Nanobody design against large ribosomal subunit protein bL9

Target sequence: MEVILKEDIETLGHRGDIVKVADGYGRNYLLPKKLAMEATAANKAVIEQMKASAVRRSAKEKAEAEQLVAQLDAVALVFERKVGDHDHLFGSVTSSDIAQQLEQQGFHIDRRKVQLEEPLKQTGEFLIPVKLHREVTAHVKVTVKGEETAA

Starting nanobody, numbered sequentially along the chain: QVQLVESGGGLVQAGGSLRLSCAASGRTSDIVATGWFRQAPGKEREIVGAISSPGGHTYYADSVRGRVTISRDYAQNTVYLQMNSLKPEDTAVYYCAAATPREPIRIDEPSDYAYWGQGTQVTVSS

Predicted complex (target, then binder):
């Protein structure tokens, strides 16, 4: 019999796969335990429509992200911070700071998409990844420079 | 994987000019920045300049600012370093380096560049 897997099963395949199994294995194990469903025309149509919808959504999201890449790659952000000896900041530049500056320039970017594991704690020029989509990443130029140290 | 090949080095008189080329091959679409570094005898490798892709942001070290220009030929996957008004202290081995998509890249940090060429010698005589 043919069944549609509801979960990844190492010996059979992945969630959503249509596989042919022995009738007893399907009827007495996979179906009762809800590990699979019958591959009826109705169930196949539902799964196929769900897959097509997910593909369309992901493609739309990727296309929208690709339109933003060219704009973000051209962005240059400047942060001024108080500095001590050896170009070390008294504070830092965080992913939230970068997201806020991007917002001020009209880019609505969630701070979690700014790939900055640790805050910037030194002056310098950086290329900061902004992950817009699983397959689409922009790089924003960030300049951190010193201001006069307040006494 | 990316391969980088430098060319254009040589001997030049002080005040002269030289153009270095960095030809990239392989997965060149993964390159987010190309940097030129140099290392003189007994010194640490230092940034000369860099150009980001595709945004085209350039960076130049203060020691060479106004004397160098970085440009790119997209059709040939080649980045050029034009050096003018060369001085004896510009004598060094010049390396091309490429950074790929990953963590934040500090433009002047050699360890942030994943791929390196073999280097080309530039010698400036007085």
């Amino acid at each position: 019999m043919e069944v549609i897997l509801k979960e990844d099963i190492e010996t059979l395949g992945h969630r959503g796969d249509i596989v042919k199994v022995a009738d007893g294995y399907g009827r007495n194990y996979l179906l009762p335990k809800k590990l699979a469903m019958e591959a009826t025309a109705a169930n196949k149509a539902v799964i196929e429509q769900m897959k097509a919808s997910a593909v369309r959504r992901s493609a739309k999201e990727k296309a929208e992200a690709e339109q933003l890449v060219a704009q973000l790659d051209a962005v240059a952000l400047v942060f001024e911070r108080k500095v001590g000896d050896h170009d070390h900041l008294f504070g830092s530049v965080t992913s939230s700071d970068i997201a806020q500056q991007l917002e001020q320039q009209g880019f609505h970017i969630d701070r979690r998409k700014v790939q900055l594991e640790e805050p910037l704690k030194q002056t310098g020029e950086f290329l900061i990844p902004v992950k817009l989509h699983r397959e689409v990443t922009a790089h924003v130029k960030v300049t951190v420079k010193g201001e006069e140290t307040a006494a | 994987q990316v391969q980088l090949v430098e060319s254009g080095g040589g001997l030049v008189q002080a005040g002269g000019s030289l153009r270095l080329s960095c030809a990239a091959s392989g997965r060149t679409s993964d390159i987010v920045a190309t940097g030129w570094f140099r290392q003189a005898p007994g010194k640490e490798r230092e940034i000369v300049g860099a150009i980001s892709s595709p945004g085209g942001h350039t960076y130049y070290a203060d020691s060479v600012r106004g004397r160098v220009t970085i440009s790119r030929d997209y059709a040939q996957n080649t980045v050029y370093l034009q050096m003018n008004s060369l001085k004896p202290e510009d004598t060094a081995v010049y390396y091309c380096a490429a950074a790929t998509p990953r963590e934040p890249i500090r433009i002047d940090e050699p360890s942030d560049y994943a791929y390196w060429g073999q280097g080309t010698q530039v010698t400036v005589s007085s």

All structures and outcomes here were computed, with predicted complexes judged at the binding interface, and none was measured.

1. Tyr59→Met in CDR2 with Ile105→Phe in CDR3 was predicted to place the binder far below the starting design. Tyr59 had rested against the target's Glu125, while Ile105 had packed on the target's Leu127 and shared a backbone hydrogen bond with it. The variant could not be placed reliably on the target, so neither mutation could be singled out.

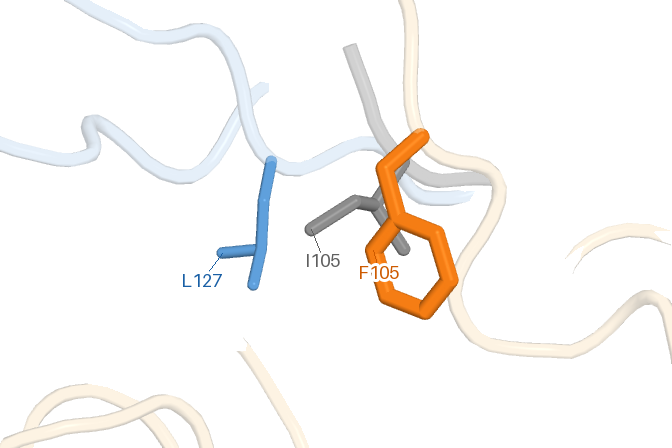
Ile105→Phe beside the target's Leu127, with the old side chain gray, the new one orange and target residues blue. The close-ups each come from a single predicted structure, whose polar contacts are dashed; the text follows the consensus of the predictions, so the two can differ.

2. His57→Phe in CDR2, with Arg106→Glu and Ile107→Leu in CDR3, made for a much worse predicted binder. His57 had hydrogen-bonded to the backbone of the target's Asp73 and Val75, and Arg106 to its Gln122 and the backbone of Thr123. No dependable complex emerged. Neither phenylalanine nor glutamate has a side-chain hydrogen-bond donor, which may have mattered.

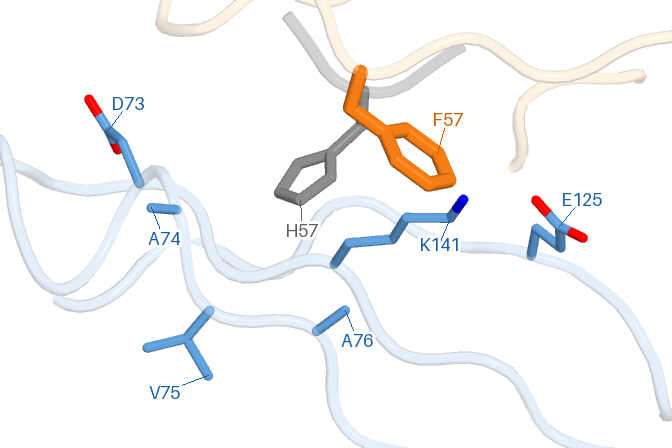
His57→Phe, laid onto the earlier design's pose, near the target's Asp73, Val75 and Lys141.

3. Under Arg106→Lys and Ile107→Leu, the modelled interaction was favored, and this variant became the incumbent. Lys106 still lay against the target's Phe126 but lacked arginine's hydrogen bonds. Leu107 kept isoleucine's backbone bond to the target's Glu125 and its packing on Glu125 and Leu127. The contacts did not explain the gain, and the two mutations went forward together.

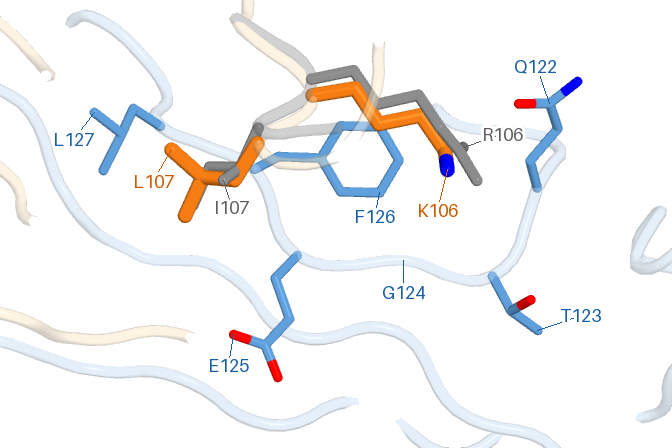
Arg106→Lys and Ile107→Leu along the target's Gln122 to Leu127.

4. When Val32→Thr and Ala33→Arg in CDR1 were made with Ile105→Val, predicted binding fell sharply. Val32 had packed on the target's His139, and Ala33 had only grazed its Leu127. A long, charged arginine may not have fitted in alanine's place, but without a trustworthy structure that remained a guess.

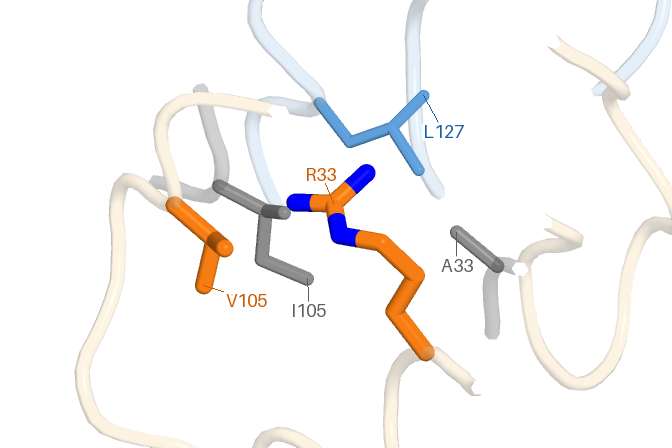
Ile105→Val and Ala33→Arg near the target's Leu127.

5. With Pro104→Trp, Ile105→Val and Lys106→Arg, all in CDR3, the binder was expected to grip far less well. Pro104 had sat against the target's Leu116, Ile128 and Pro129. Tryptophan gave up Pro129 and reached Leu120 and Phe126, Val105 kept the backbone bond, and Arg106 recovered its hydrogen bonds. The added contacts evidently did not secure a better fit.

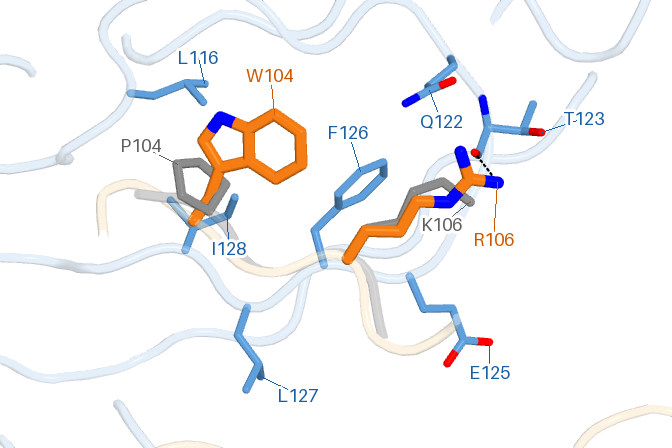
Pro104→Trp and Lys106→Arg with the target's Leu116, Gln122, Phe126 and Ile128.

6. Applied to the incumbent, Pro54→Arg in CDR2 favored predicted binding and was carried forward. Proline had simply packed against Asp73, in a helix of the target. Arginine kept that contact, formed a salt bridge with the aspartate and hydrogen-bonded to the backbone of the target's Thr137. Its length and positive charge probably let it satisfy both partners at once.

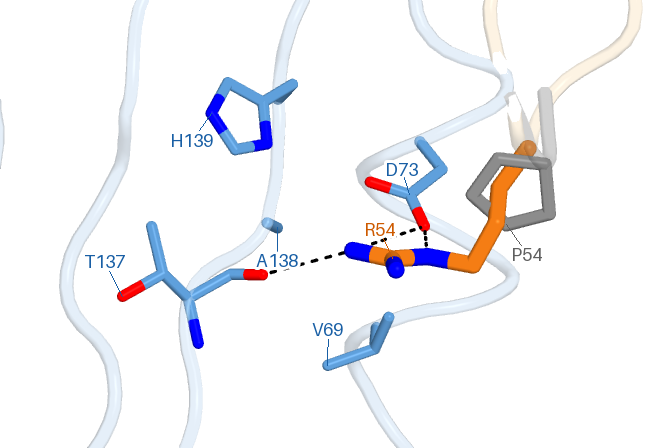
Pro54→Arg beside the target's Asp73 and Thr137.

7. Scoring of Arg54→Met with Lys106→Arg put the predicted complex well below the incumbent. Methionine still touched the target's Asp73 but could make neither the salt bridge nor the bond to Thr137. Arg106 again bonded to the target's Gln122 and Thr123. The loss at position 54 was the likelier cause given trial 6, although it was not isolated here.

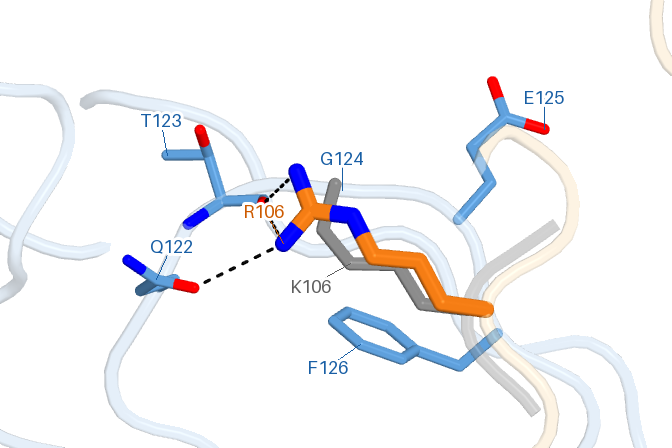
Lys106→Arg beside the target's Gln122, Thr123 and Phe126.

8. Against the target, Thr58→Trp in CDR2 gave a worse predicted binder. The residue's backbone hydrogen bond to the target's Lys141 survived, and the large ring found no partner. Elsewhere, the binder's Glu103 came up against the target's Glu117. Repulsion between those acids may have contributed, but the local contacts offered no explanation.

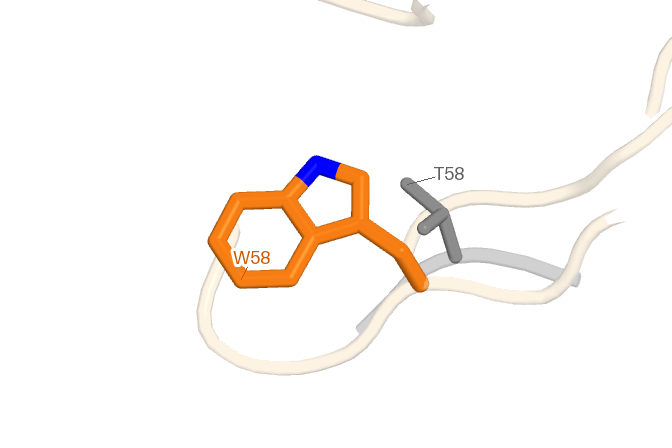
Thr58→Trp, with no target residue close enough to be drawn.

9. In the variant with Thr58→Ser, Ile105→Met and Leu107→Ile, the computed interaction was disfavored. Ser58 lost the backbone bond to the target's Lys141 and only brushed it. Met105 added packing on the target's Leu127, and Ile107 on its Phe126, with both keeping their backbone bonds. The extra packing may not have repaid the loss in CDR2.

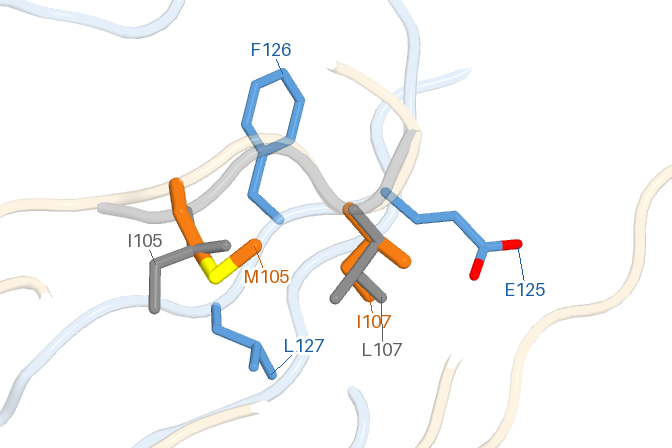
Leu107→Ile and Ile105→Met against the target's Glu125, Phe126 and Leu127.

10. Making Arg54→Pro, His57→Asp and Ile105→Leu sent predicted binding far down. Pro54 gave up the salt bridge to the target's Asp73 and the bond to Thr137. Asp57 lost histidine's bonds to the target backbone and touched only Lys141. Leu105 gained packing on the target's Leu127, while the binder's Pro104 slipped off Pro129. Stripping two polar anchors from CDR2 probably dominated.

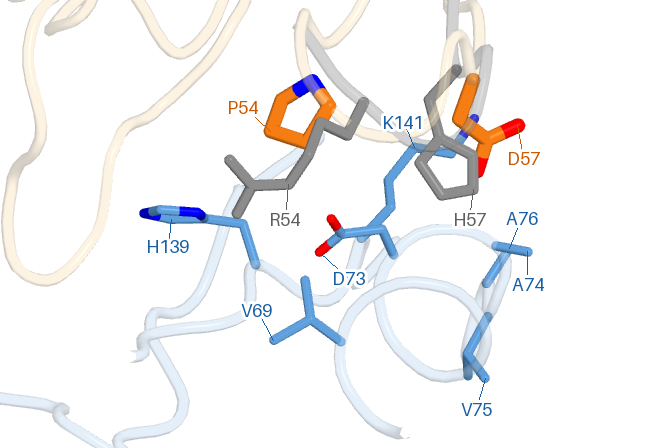
His57→Asp and Arg54→Pro near the target's Asp73, Val75 and Lys141.

11. With Tyr59→Arg, the modelled grip was about the same, and the incumbent stayed. Arginine preserved the packing on the target's Glu125 and added a salt bridge to it, while the binder's Lys106 gained hydrogen bonds to Gln122 and the Thr123 backbone. Charged pairs must give up contact with water to form, which may have cancelled the benefit.

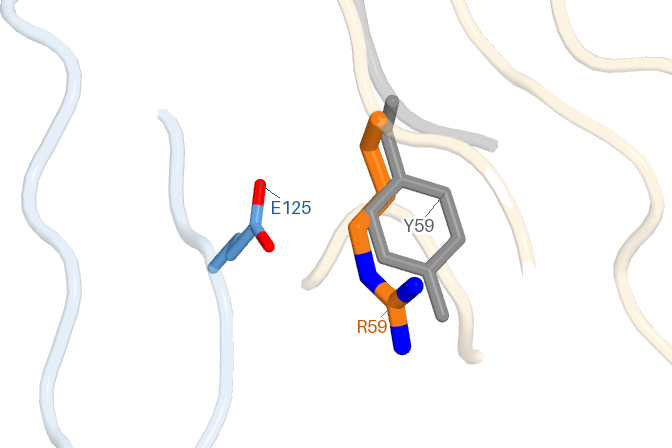
Tyr59→Arg beside the target's Glu125.

12. Arg54→Thr, His57→Val and Ile105→Val together disfavored predicted binding. Thr54 hydrogen-bonded to the target's Asp73 but lacked the charge for a salt bridge and did not reach Thr137. Val57 packed on the target's Leu127 and Lys141 without histidine's hydrogen bonds. Val105 held its backbone bond, and the binder's Glu103 made a new one with Glu117. These seemed only partial substitutes for the CDR2 anchors.

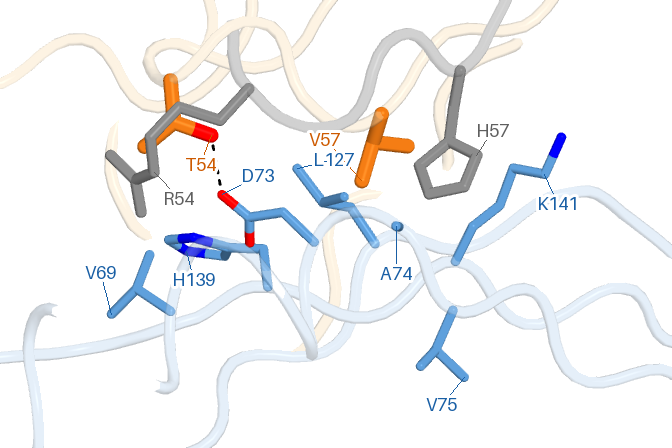
His57→Val and Arg54→Thr near the target's Asp73, Leu127 and Lys141.

13. Pro104→Ser with Leu107→His was computed to rank far beneath the incumbent. Serine made only glancing contact with the target's Leu116, Ile128 and Pro129, where proline had packed. His107 kept its backbone bond and its contact with the target's Leu127 but no longer packed on Glu125. Both mutations put polar groups in place of hydrocarbon, which plausibly loosened CDR3.

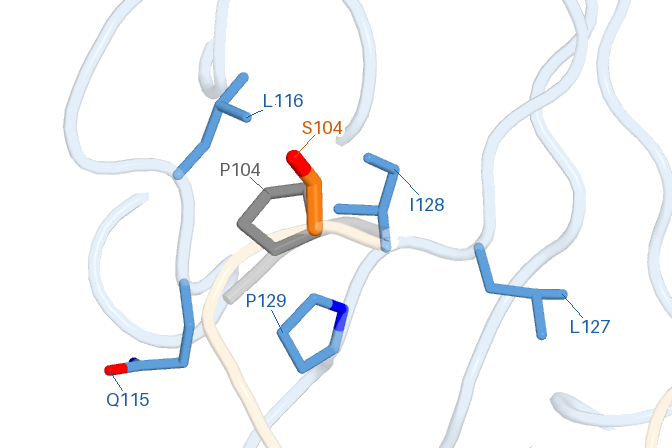
Pro104→Ser near the target's Leu116, Ile128 and Pro129.

14. Asp112→Ser in CDR3 made for an essentially unchanged binder in the prediction and was not kept. Neither residue had a lasting contact with the target, so removing the charge probably mattered little. The binder's Ile105 picked up packing on the target's Leu127, to no evident effect.

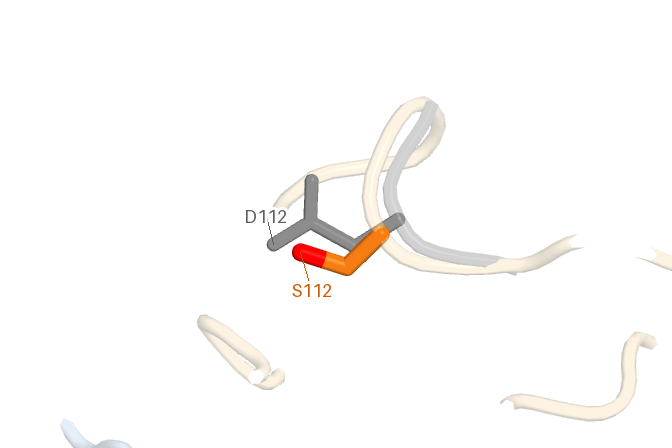
Asp112→Ser, with no target residue near enough to be shown.

15. Under Pro104→Ile and Ile105→Arg, the predicted interaction was strongly disfavored. Ile104 touched the target's Leu116 and Phe126 but left Ile128 and Pro129. Arg105 kept the backbone bond to the target's Leu127 and found no partner for its charge. Either the displaced packing or the unpaired charge could have been responsible.

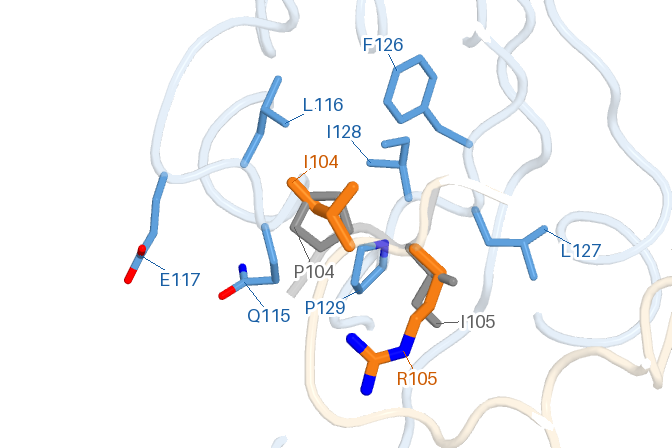
Pro104→Ile and Ile105→Arg near the target's Leu116, Phe126, Leu127 and Ile128.

16. When Leu107→Asn was made, computed binding dropped steeply. Asparagine retained the backbone bond to the target's Glu125 but lost leucine's packing on both Glu125 and Leu127. Although similar in size, it is polar. This single mutation suggested that the backbone bond needed a hydrophobic side chain alongside it.

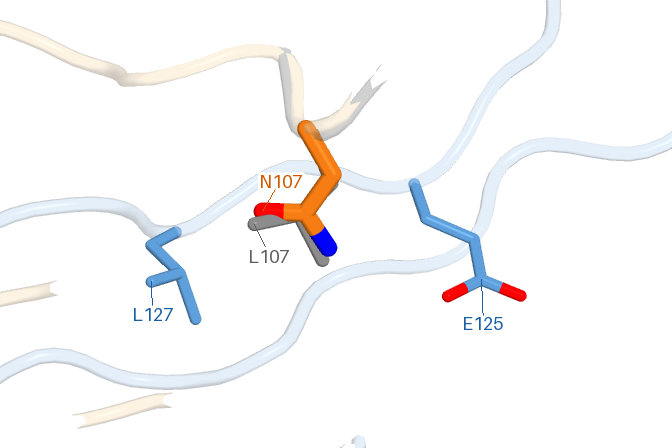
Leu107→Asn beside the target's Glu125 and Leu127.

17. With Gly55→Tyr in CDR2 and Glu103→Met and Pro104→Met in CDR3, the binder was expected to grip about as well as the incumbent, which stayed. Tyr55 packed on the target's Asp73 and Ala74, which glycine had scarcely reached, and Met103 on its Gln115 and Glu117. Met104 kept Leu116 and Ile128 and traded Pro129 for Leu120 and Phe126. The mutations may each have been tolerated, or their effects may have offset one another.

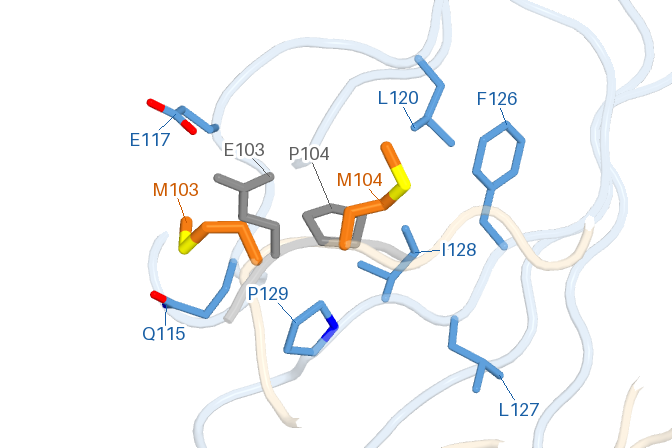
Pro104→Met and Glu103→Met with the target's Gln115, Glu117, Leu120, Phe126 and Ile128.

18. Applied to the incumbent, Tyr59→Arg with Pro101→Lys and Arg102→Asn in CDR3 favored predicted binding, and all three were kept. Arg59 again formed a salt bridge with the target's Glu125, and the binder's Lys106 bonded to Gln122. Lys101, like proline, only skimmed the target's His139. Asn102 lightly touched Gln115, Pro129, Thr137 and His139, where arginine had made no stable contact. Because Arg59 alone had been neutral, the gain seemed to need one or both CDR3 mutations, perhaps through loop shape, though their faint contacts did not explain it.

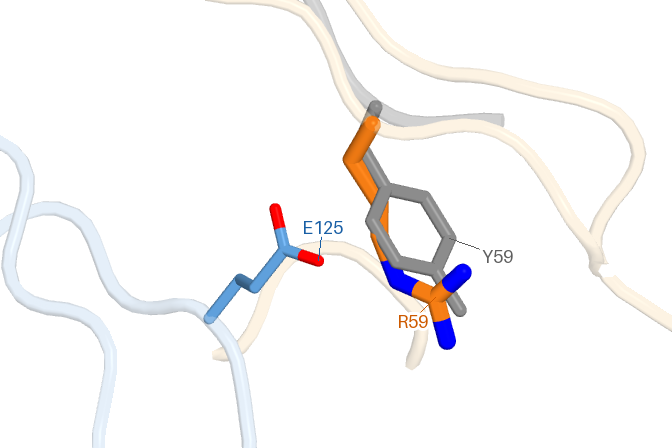
Tyr59→Arg with the target's Glu125.

The best design was that of trial 18, which carried Pro54→Arg, Tyr59→Arg, Pro101→Lys, Arg102→Asn, Arg106→Lys and Ile107→Leu. It was predicted to bind far better than the start, with a confidently modelled interface.

Final sequence: QVQLVESGGGLVQAGGSLRLSCAASGRTSDIVATGWFRQAPGKEREIVGAISSRGGHTRYADSVRGRVTISRDYAQNTVYLQMNSLKPEDTAVYYCAAATKNEPIKLDEPSDYAYWGQGTQVTVSS

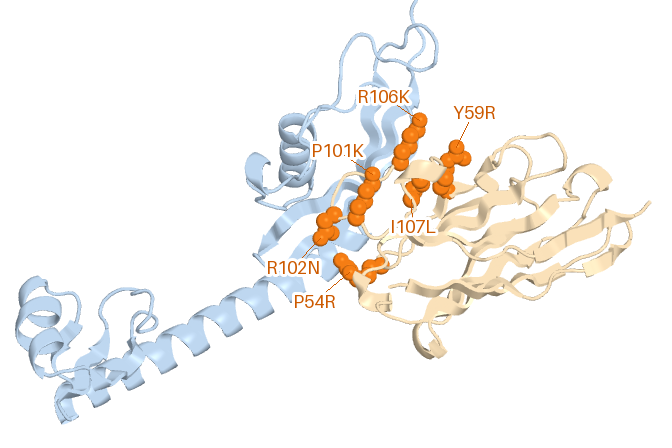
The whole final complex, with the target pale blue, the binder pale orange and side chains that differ from the start as orange spheres.

The predictions favored a CDR3 lying along the target's Glu125 to Leu127 strand, held by backbone hydrogen bonds from binder positions 105 and 107. Position 107 wanted a hydrophobic side chain, with leucine preferred. Proline at 104 suited the target's Leu116, Ile128 and Pro129, and only methionine replaced it without a net loss. Every variant that altered Ile105 fared worse, though always alongside other mutations. Lysine at 106, against the target's Phe126, was favored as a pair with Leu107.

In CDR2, the clearest predicted gain came from arginine at 54, bridging the target's Asp73 and Thr137. The predictions also favored keeping His57 bonded to the backbone of the target's Asp73 and Val75, and Thr58 beside its Lys141. Arginine at 59 paired with the target's Glu125 but helped only in company with Lys101 and Asn102. The binder's Val32 and Ser52 completed the interface, on the target's His139 and Leu127 respectively. The predictions argued against polar residues at 104 or 107, tryptophan at 58, giving up the polar anchors at 54 and 57, and assuming that more contacts meant a better binder.